Engineer: How does a helix cover an exposed patch of hydrophobic side chains while accommodating the arginines and glutamates beside it?

Analyst: That is the problem at this site on an Actinomycetes DUF3800 domain-containing protein. All structures and binding changes here are model predictions, not observations.

Engineer: The target is: MRLVYVDDSGTEISGIACFSWIEVPEQVWSPVLGAWLDYRDDLWRHHGVGKTVEIHSTSFTNGRGRPSCNDQFNASKAVRRRVFERGLEVLAAQSEVQVGSVYGRTTGRRGDYRDERMRVYQELIRLLDERMQCRGERALVVMDGDGTDSGYAVAHRALRRSTRHVVEDPLFQHSDRSHWLQMADMVAYSAYQEVLAHPSKAFAHDWYPRFRPQDVLGGPWQV

The starting minibinder, our first parent, is: SILKELVKKNPGDPAAQKYYLRAVLSLRRMQREGLSDEETKKKFEKLYKQYVKEYEEEQKKQQ

Modelled complex:
Amino acid sequence: MRLVYVDDSGTEISGIACFSWIEVPEQVWSPVLGAWLDYRDDLWRHHGVGKTVEIHSTSFTNGRGRPSCNDQFNASKAVRRRVFERGLEVLAAQSEVQVGSVYGRTTGRRGDYRDERMRVYQELIRLLDERMQCRGERALVVMDGDGTDSGYAVAHRALRRSTRHVVEDPLFQHSDRSHWLQMADMVAYSAYQEVLAHPSKAFAHDWYPRFRPQDVLGGPWQV
Amino acid sequence: SILKELVKKNPGDPAAQKYYLRAVLSLRRMQREGLSDEETKKKFEKLYKQYVKEYEEEQKKQQ
Repeated sequence: MRLVYVDDSGTEISGIACFSWIEVPEQVWSPVLGAWLDYRDDLWRHHGVGKTVEIHSTSFTNGRGRPSCNDQFNASKAVRRRVFERGLEVLAAQSEVQVGSVYGRTTGRRGDYRDERMRVYQELIRLLDERMQCRGERALVVMDGDGTDSGYAVAHRALRRSTRHVVEDPLFQHSDRSHWLQMADMVAYSAYQEVLAHPSKAFAHDWYPRFRPQDVLGGPWQV
Repeated sequence: SILKELVKKNPGDPAAQKYYLRAVLSLRRMQREGLSDEETKKKFEKLYKQYVKEYEEEQKKQQ
């Protein structure tokens, strides 16, 4: 069985709707989490970032908020970005973990973005189901949220029951209570920055490529 | 299909999985384009042949 942690990225203004995931074999869930917690402990010791402080990728890398008790750390975009890169490298070192990212583009018409985001999620779930069928494995999807948007469950229930390998509706948790969802946020942010390729975010253009050996699709993939 | 069989026989082959899944996604995208079934089939067959060729080239580089 695999646990699949999914997060979205992108904006209506950019017209990019992106979903990214971390795919974890159940057997390595604990040692991978251990490697991440070691990184979080290092952040505490060297930078004063509390082990339970949620790292929000967009805010963290752009110098917003106060993730640390150290004001000089909070003020330094360069140090925050190097620390973020170290977190990406923890995941990139986990050879049994897979990642992926799928996206769609809108024309910028009002209302089209939500529909495109849901369409991209549907394509992700169909892809994951096909992947799990080929592997002879089952997957459980975990997402950030409170579970109030029924559209995600519709995508899961649309799978053909006789061959369905992505089991259950998505399980929702708040990201402030899951290190895995925070890691998924980092993957999703990095994938979005590769797709967007905006000059002002050049610092992030090589972040998602660090996952190429683990990337199911060999890069963010338009659906 | 060749890529689907390769993935089933070699579940640890990342290249086979990558090209197979790309092919699946591409076919679904083509089906949304409003082309006839025959036009979609021709377009997909051309893309699929290209993916098989890319897979084979990638495997040669790894040997």

Analyst: The binder's second helix lies across helical target residues, including L127, E130 and R131, and loop residues such as L217 and W221. Residues numbered above 100 are the target's; the others are the binder's.

Engineer: Take P14E, R32H and E56K. P14 and E56 have no stable partners; R32 pairs with target E123, near the like-charged R119.

Analyst: Predicted binding is essentially unchanged, so the parent stays. E14 forms salt bridges with R131 and R135, while H32 and K56 make no lasting contact. Gain and loss may cancel.

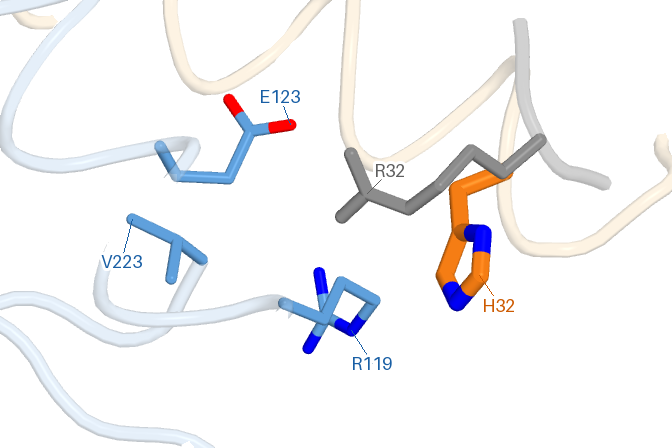
R32H near target R119, E123 and V223, with the old side chain gray, the new one orange and target residues blue. Here and below, any dashes link polar atoms that lie close in one sampled model; only those that persist from model to model count as bonds in the text.

Engineer: What about K8R, Y20S and L25M? K8 grazes C134, Y20 touches it and hydrogen-bonds to E130, and L25 sits among L127, L217, W221 and V223.

Analyst: The variant comes out far behind in the prediction. R8 and S20 engage nothing, and M25 loses L217. Serine is probably too short to replace tyrosine, though that mutation isn't isolated.

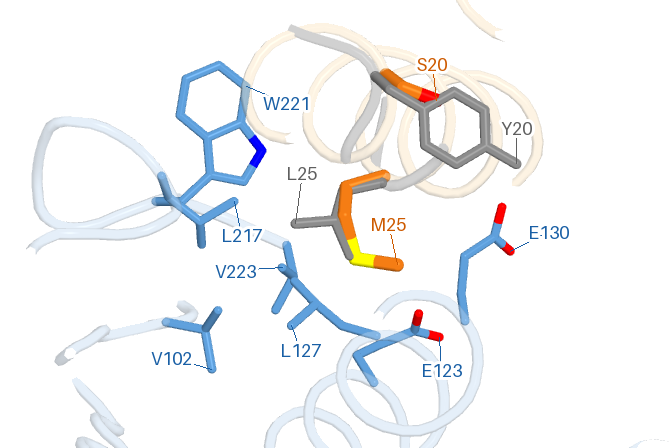
L25M and Y20S with target L127, E130, L217 and W221.

Engineer: And P11Y, K18L and R32W? P11's backbone hydrogen-bonds to R135, K18 leans on L217, and R32 pairs with E123.

Analyst: That ranks much worse. The model finds no reliable placement, so contacts cannot explain it.

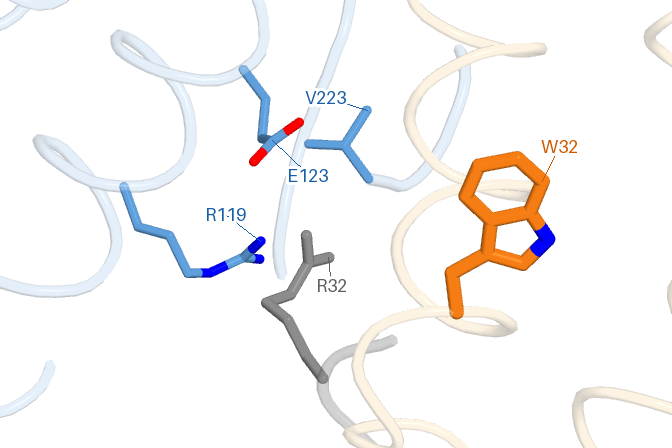
R32W near target R119, E123 and V223, overlaid on the parent's pose.

Engineer: Consider R22S, R29L and Y51V. R22 hydrogen-bonds to L217's backbone and touches W221, R29 meets Q222 and V223, and Y51 brushes W221.

Analyst: Predicted binding is sharply reduced, and the docking is uncertain. Shortening both arginines may release the target's loop.

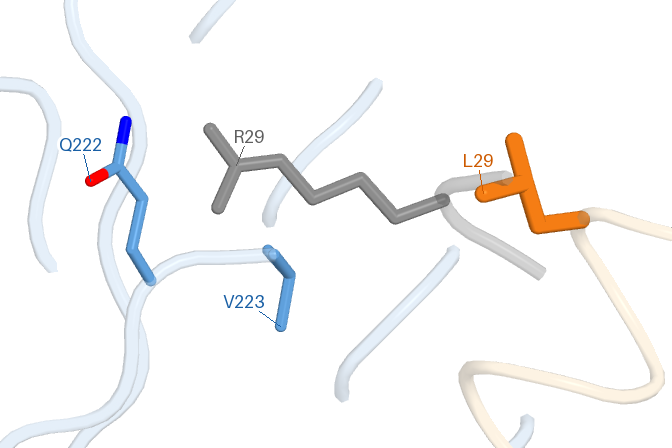
R29L beside target Q222 and V223, overlaid on the parent's pose.

Engineer: How about V7I, L21R and R28K? V7 touches C134, L21 rests against L127 and R131, and R28 lies beside R126, salt-bridged to E123.

Analyst: They are computed to be very unfavorable together, with no dependable pose. Arginine at 21 would put positive charge beside R131, a plausible cost.

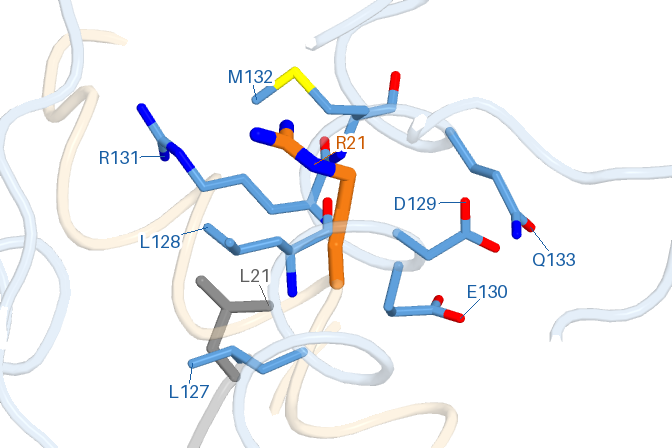
L21R near target L127, E130 and R131, overlaid on the parent's pose.

Engineer: Now K18R, R29H and Y51H, at positions touching L217, the Q222–V223 stretch and, faintly, W221.

Analyst: This variant ranks far worse. R18 keeps L217, but neither histidine holds the target. Position 29 may need arginine's reach.

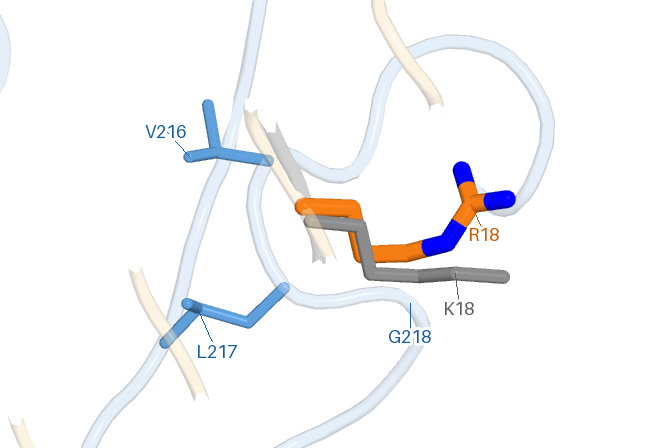
K18R beside target V216, L217 and G218.

Engineer: What of L21Y, L25Y and S26F? Both leucines contact L127, and S26 skims W221.

Analyst: Predicted binding is greatly reduced, and no trustworthy pose emerges. The added rings may crowd the interface.

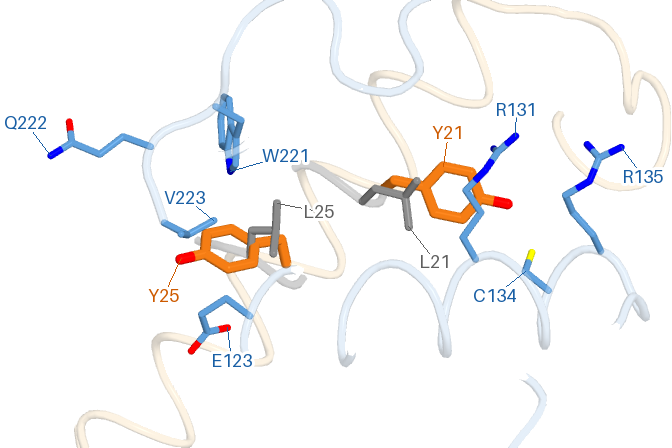
L25Y and L21Y with target E123, R131, W221 and V223.

Engineer: Suppose K18M joins L21R and R28K, changing the residues against L217, L127 and E123, respectively.

Analyst: It falls far behind in the prediction, again without a clear placement. The recurring L21R and R28K are suspects, but cannot be separated here.

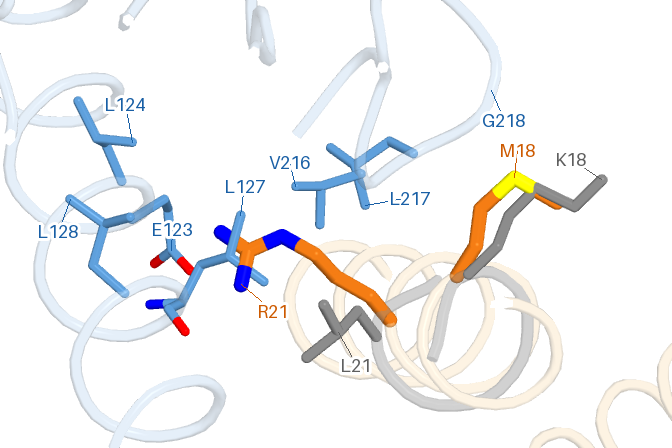
L21R and K18M near target L127, V216 and L217, overlaid on the parent's pose.

Engineer: And Q17V, L21F and Y51A? Q17 hydrogen-bonds to R131, L21 contacts L127 and R131, and Y51 just reaches W221.

Analyst: The variant ranks about level, and the parent stays. F21 keeps leucine's partners and adds E130, V17 only grazes R131 and V216, and A51 is free. Position 21 apparently accepts a nonpolar ring, and Y51 seems dispensable.

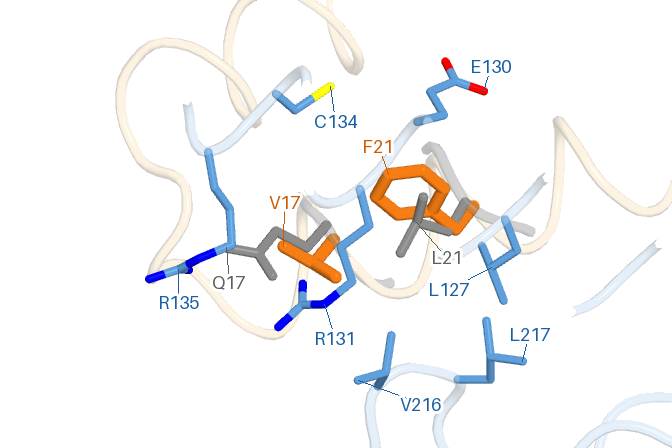
L21F and Q17V with target L127, E130, R131 and V216.

Engineer: Take P11V, R22N and V24I. P11 bonds to R135, R22 holds L217 and W221, and V24 has no regular partner.

Analyst: The combination is computed to be strongly unfavorable. V11 loses the hydrogen bond, and N22 keeps its bond to L217's backbone but loses the packing there. I24 reaching E130 apparently cannot compensate.

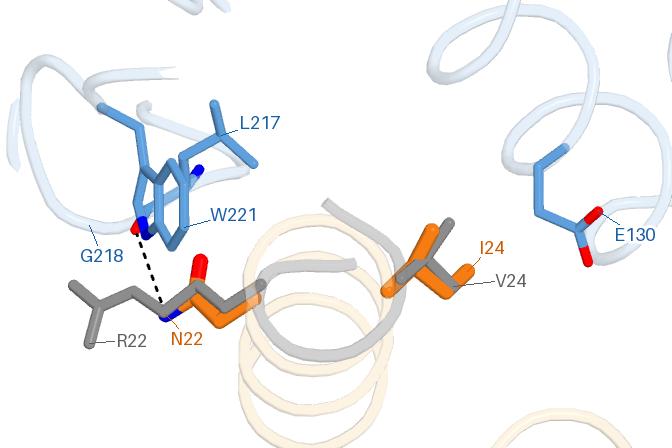
R22N and V24I with target E130, L217 and W221.

Engineer: What about K18N, L25A and R28K? K18 touches L217, L25 spans from L127 to the loop, and R28 pairs with E123.

Analyst: Predicted binding is much reduced. N18 moves to V216, A25 retains only L127 and W221, and K28 loses the salt bridge while staying near R126. Repulsion without that compensating pair may contribute.

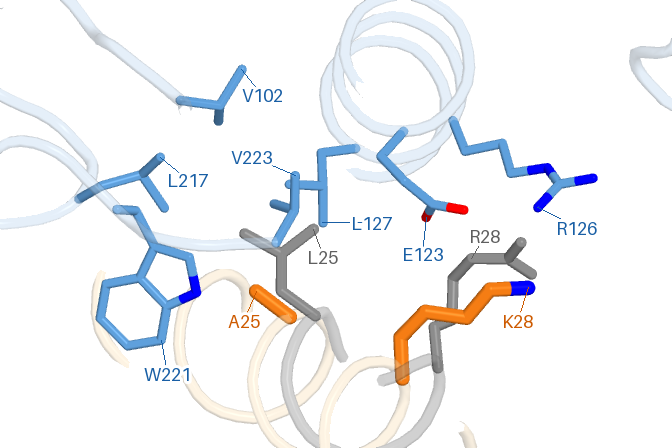
L25A and R28K with target E123, R126, L127 and W221.

Engineer: Consider K8Y, K18W and Y20S. K8 brushes C134, K18 meets L217, and Y20 bonds to E130.

Analyst: They come out well behind in the prediction, with the pose unresolved. Y20S again accompanies a large drop, though the new aromatics could also be responsible.

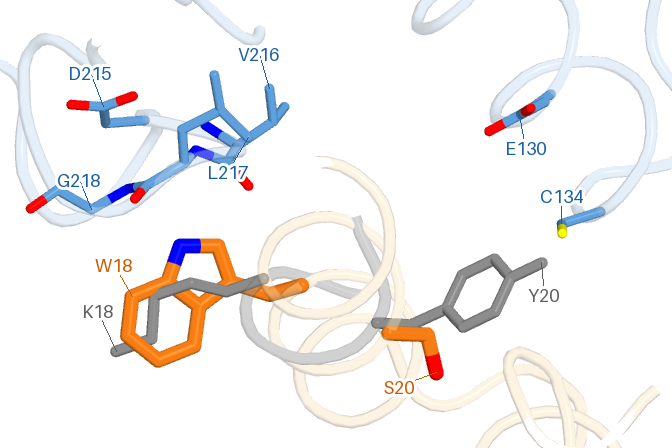
K18W and Y20S with target E130, C134, V216 and L217.

Engineer: How about K8S, L21E and L25M? K8 is at C134's edge, and the leucines share L127.

Analyst: The variant ranks far worse, and the binder shifts. E21 pairs with R131 and R135 but leaves L127, M25 loses V223, and S8 touches nothing consistently. Salt bridges here seem a poor substitute for hydrophobic packing.

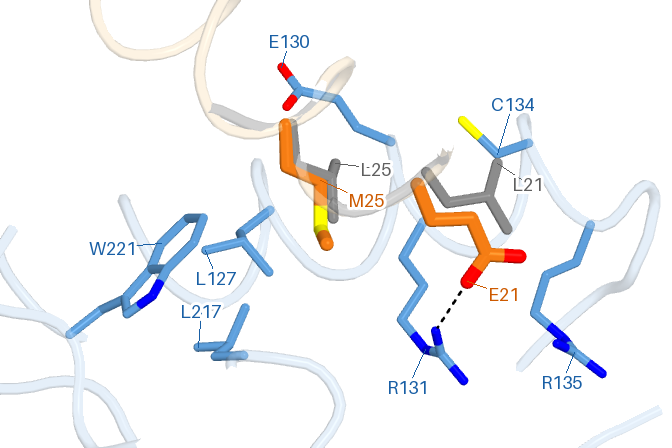
L25M and L21E with target L127, R131, R135 and W221, the old binder overlaid on the new pose.

Engineer: Now P14E, R32H and F44H. P14 and F44 lack stable target contacts; R32 sits between E123 and R119.

Analyst: Predicted binding is improved, and this becomes the parent. E14 pairs with R131 and R135, and H32 hydrogen-bonds to R119, plausibly relieving repulsion. The earlier variant with both mutations ranked level, carrying E56K instead of F44H. Neither K56 nor H44 engages the target, so the difference is not fully explained.

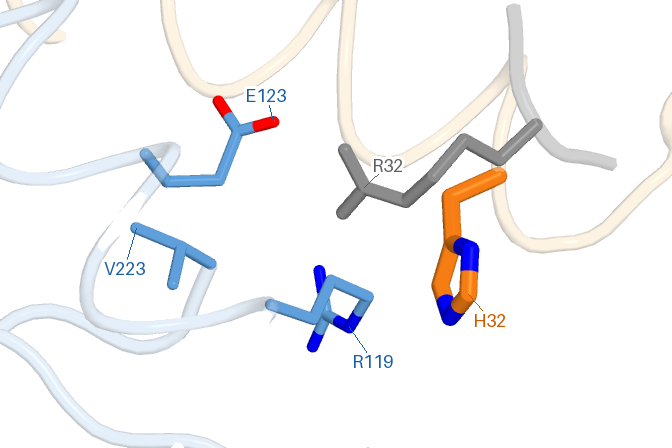
R32H beside target R119, E123 and V223.

Engineer: On that parent, what about Q17L, L25A and Y48V? Q17 bonds to R131 and touches C134, L25 contacts L127 and the loop, and Y48 has no steady target partner.

Analyst: The variant comes out ahead in the prediction, and all three mutations are kept. L17 lies against R131, C134 and R135, probably using the arginines' nonpolar stems. A25 touches only L127, which V24 now also reaches, while V48 stays clear. Alanine at 25 is thus tolerated here, though not shown to help.

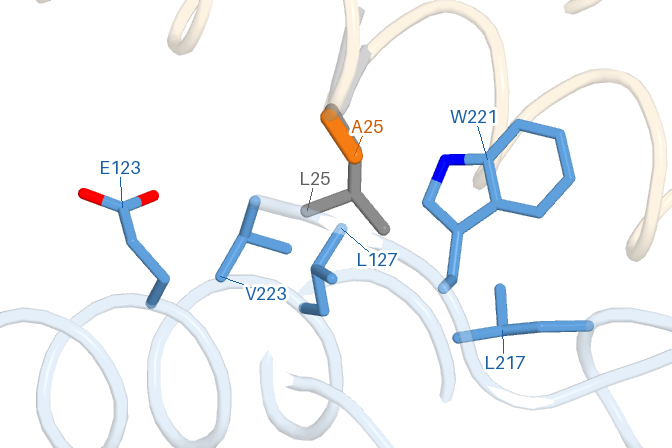
L25A with target L127, L217, W221 and V223.

Engineer: Which design ranks best overall?

Analyst: That last one, which carries P14E, Q17L, L25A, R32H, F44H and Y48V and has a confidently predicted interface: SILKELVKKNPGDEAALKYYLRAVASLRRMQHEGLSDEETKKKHEKLVKQYVKEYEEEQKKQQ

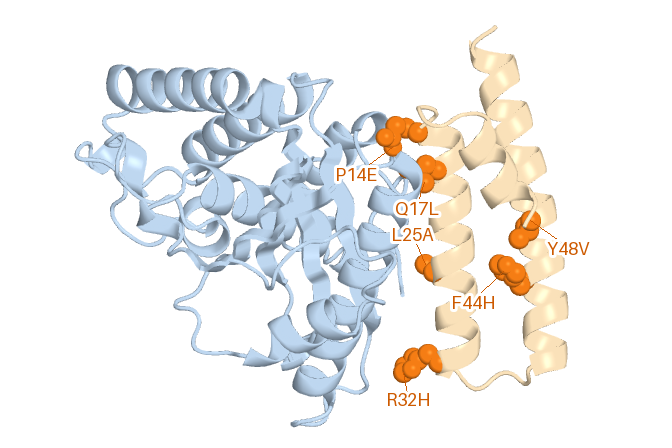
The final complex, with the target pale blue, the binder pale orange and side chains changed from the start as orange spheres.

Engineer: So what does this target want?

Analyst: The predictions favor a helix with nonpolar side chains at binder positions 17 and 21, covering target L127, C134 and the arginine stems, and Y20 bonded to E130. Around these, they favor glutamate at 14 facing R131 and R135, R28 paired with E123, histidine at 32 beside R119, and long arginines at 22 and 29 holding the loop. Position 25 can be small. They disfavor charge at 21, shortening 20, 22, 28 or 29, and several added aromatics at once. Because mutations always came in groups, each single-position preference remains an inference.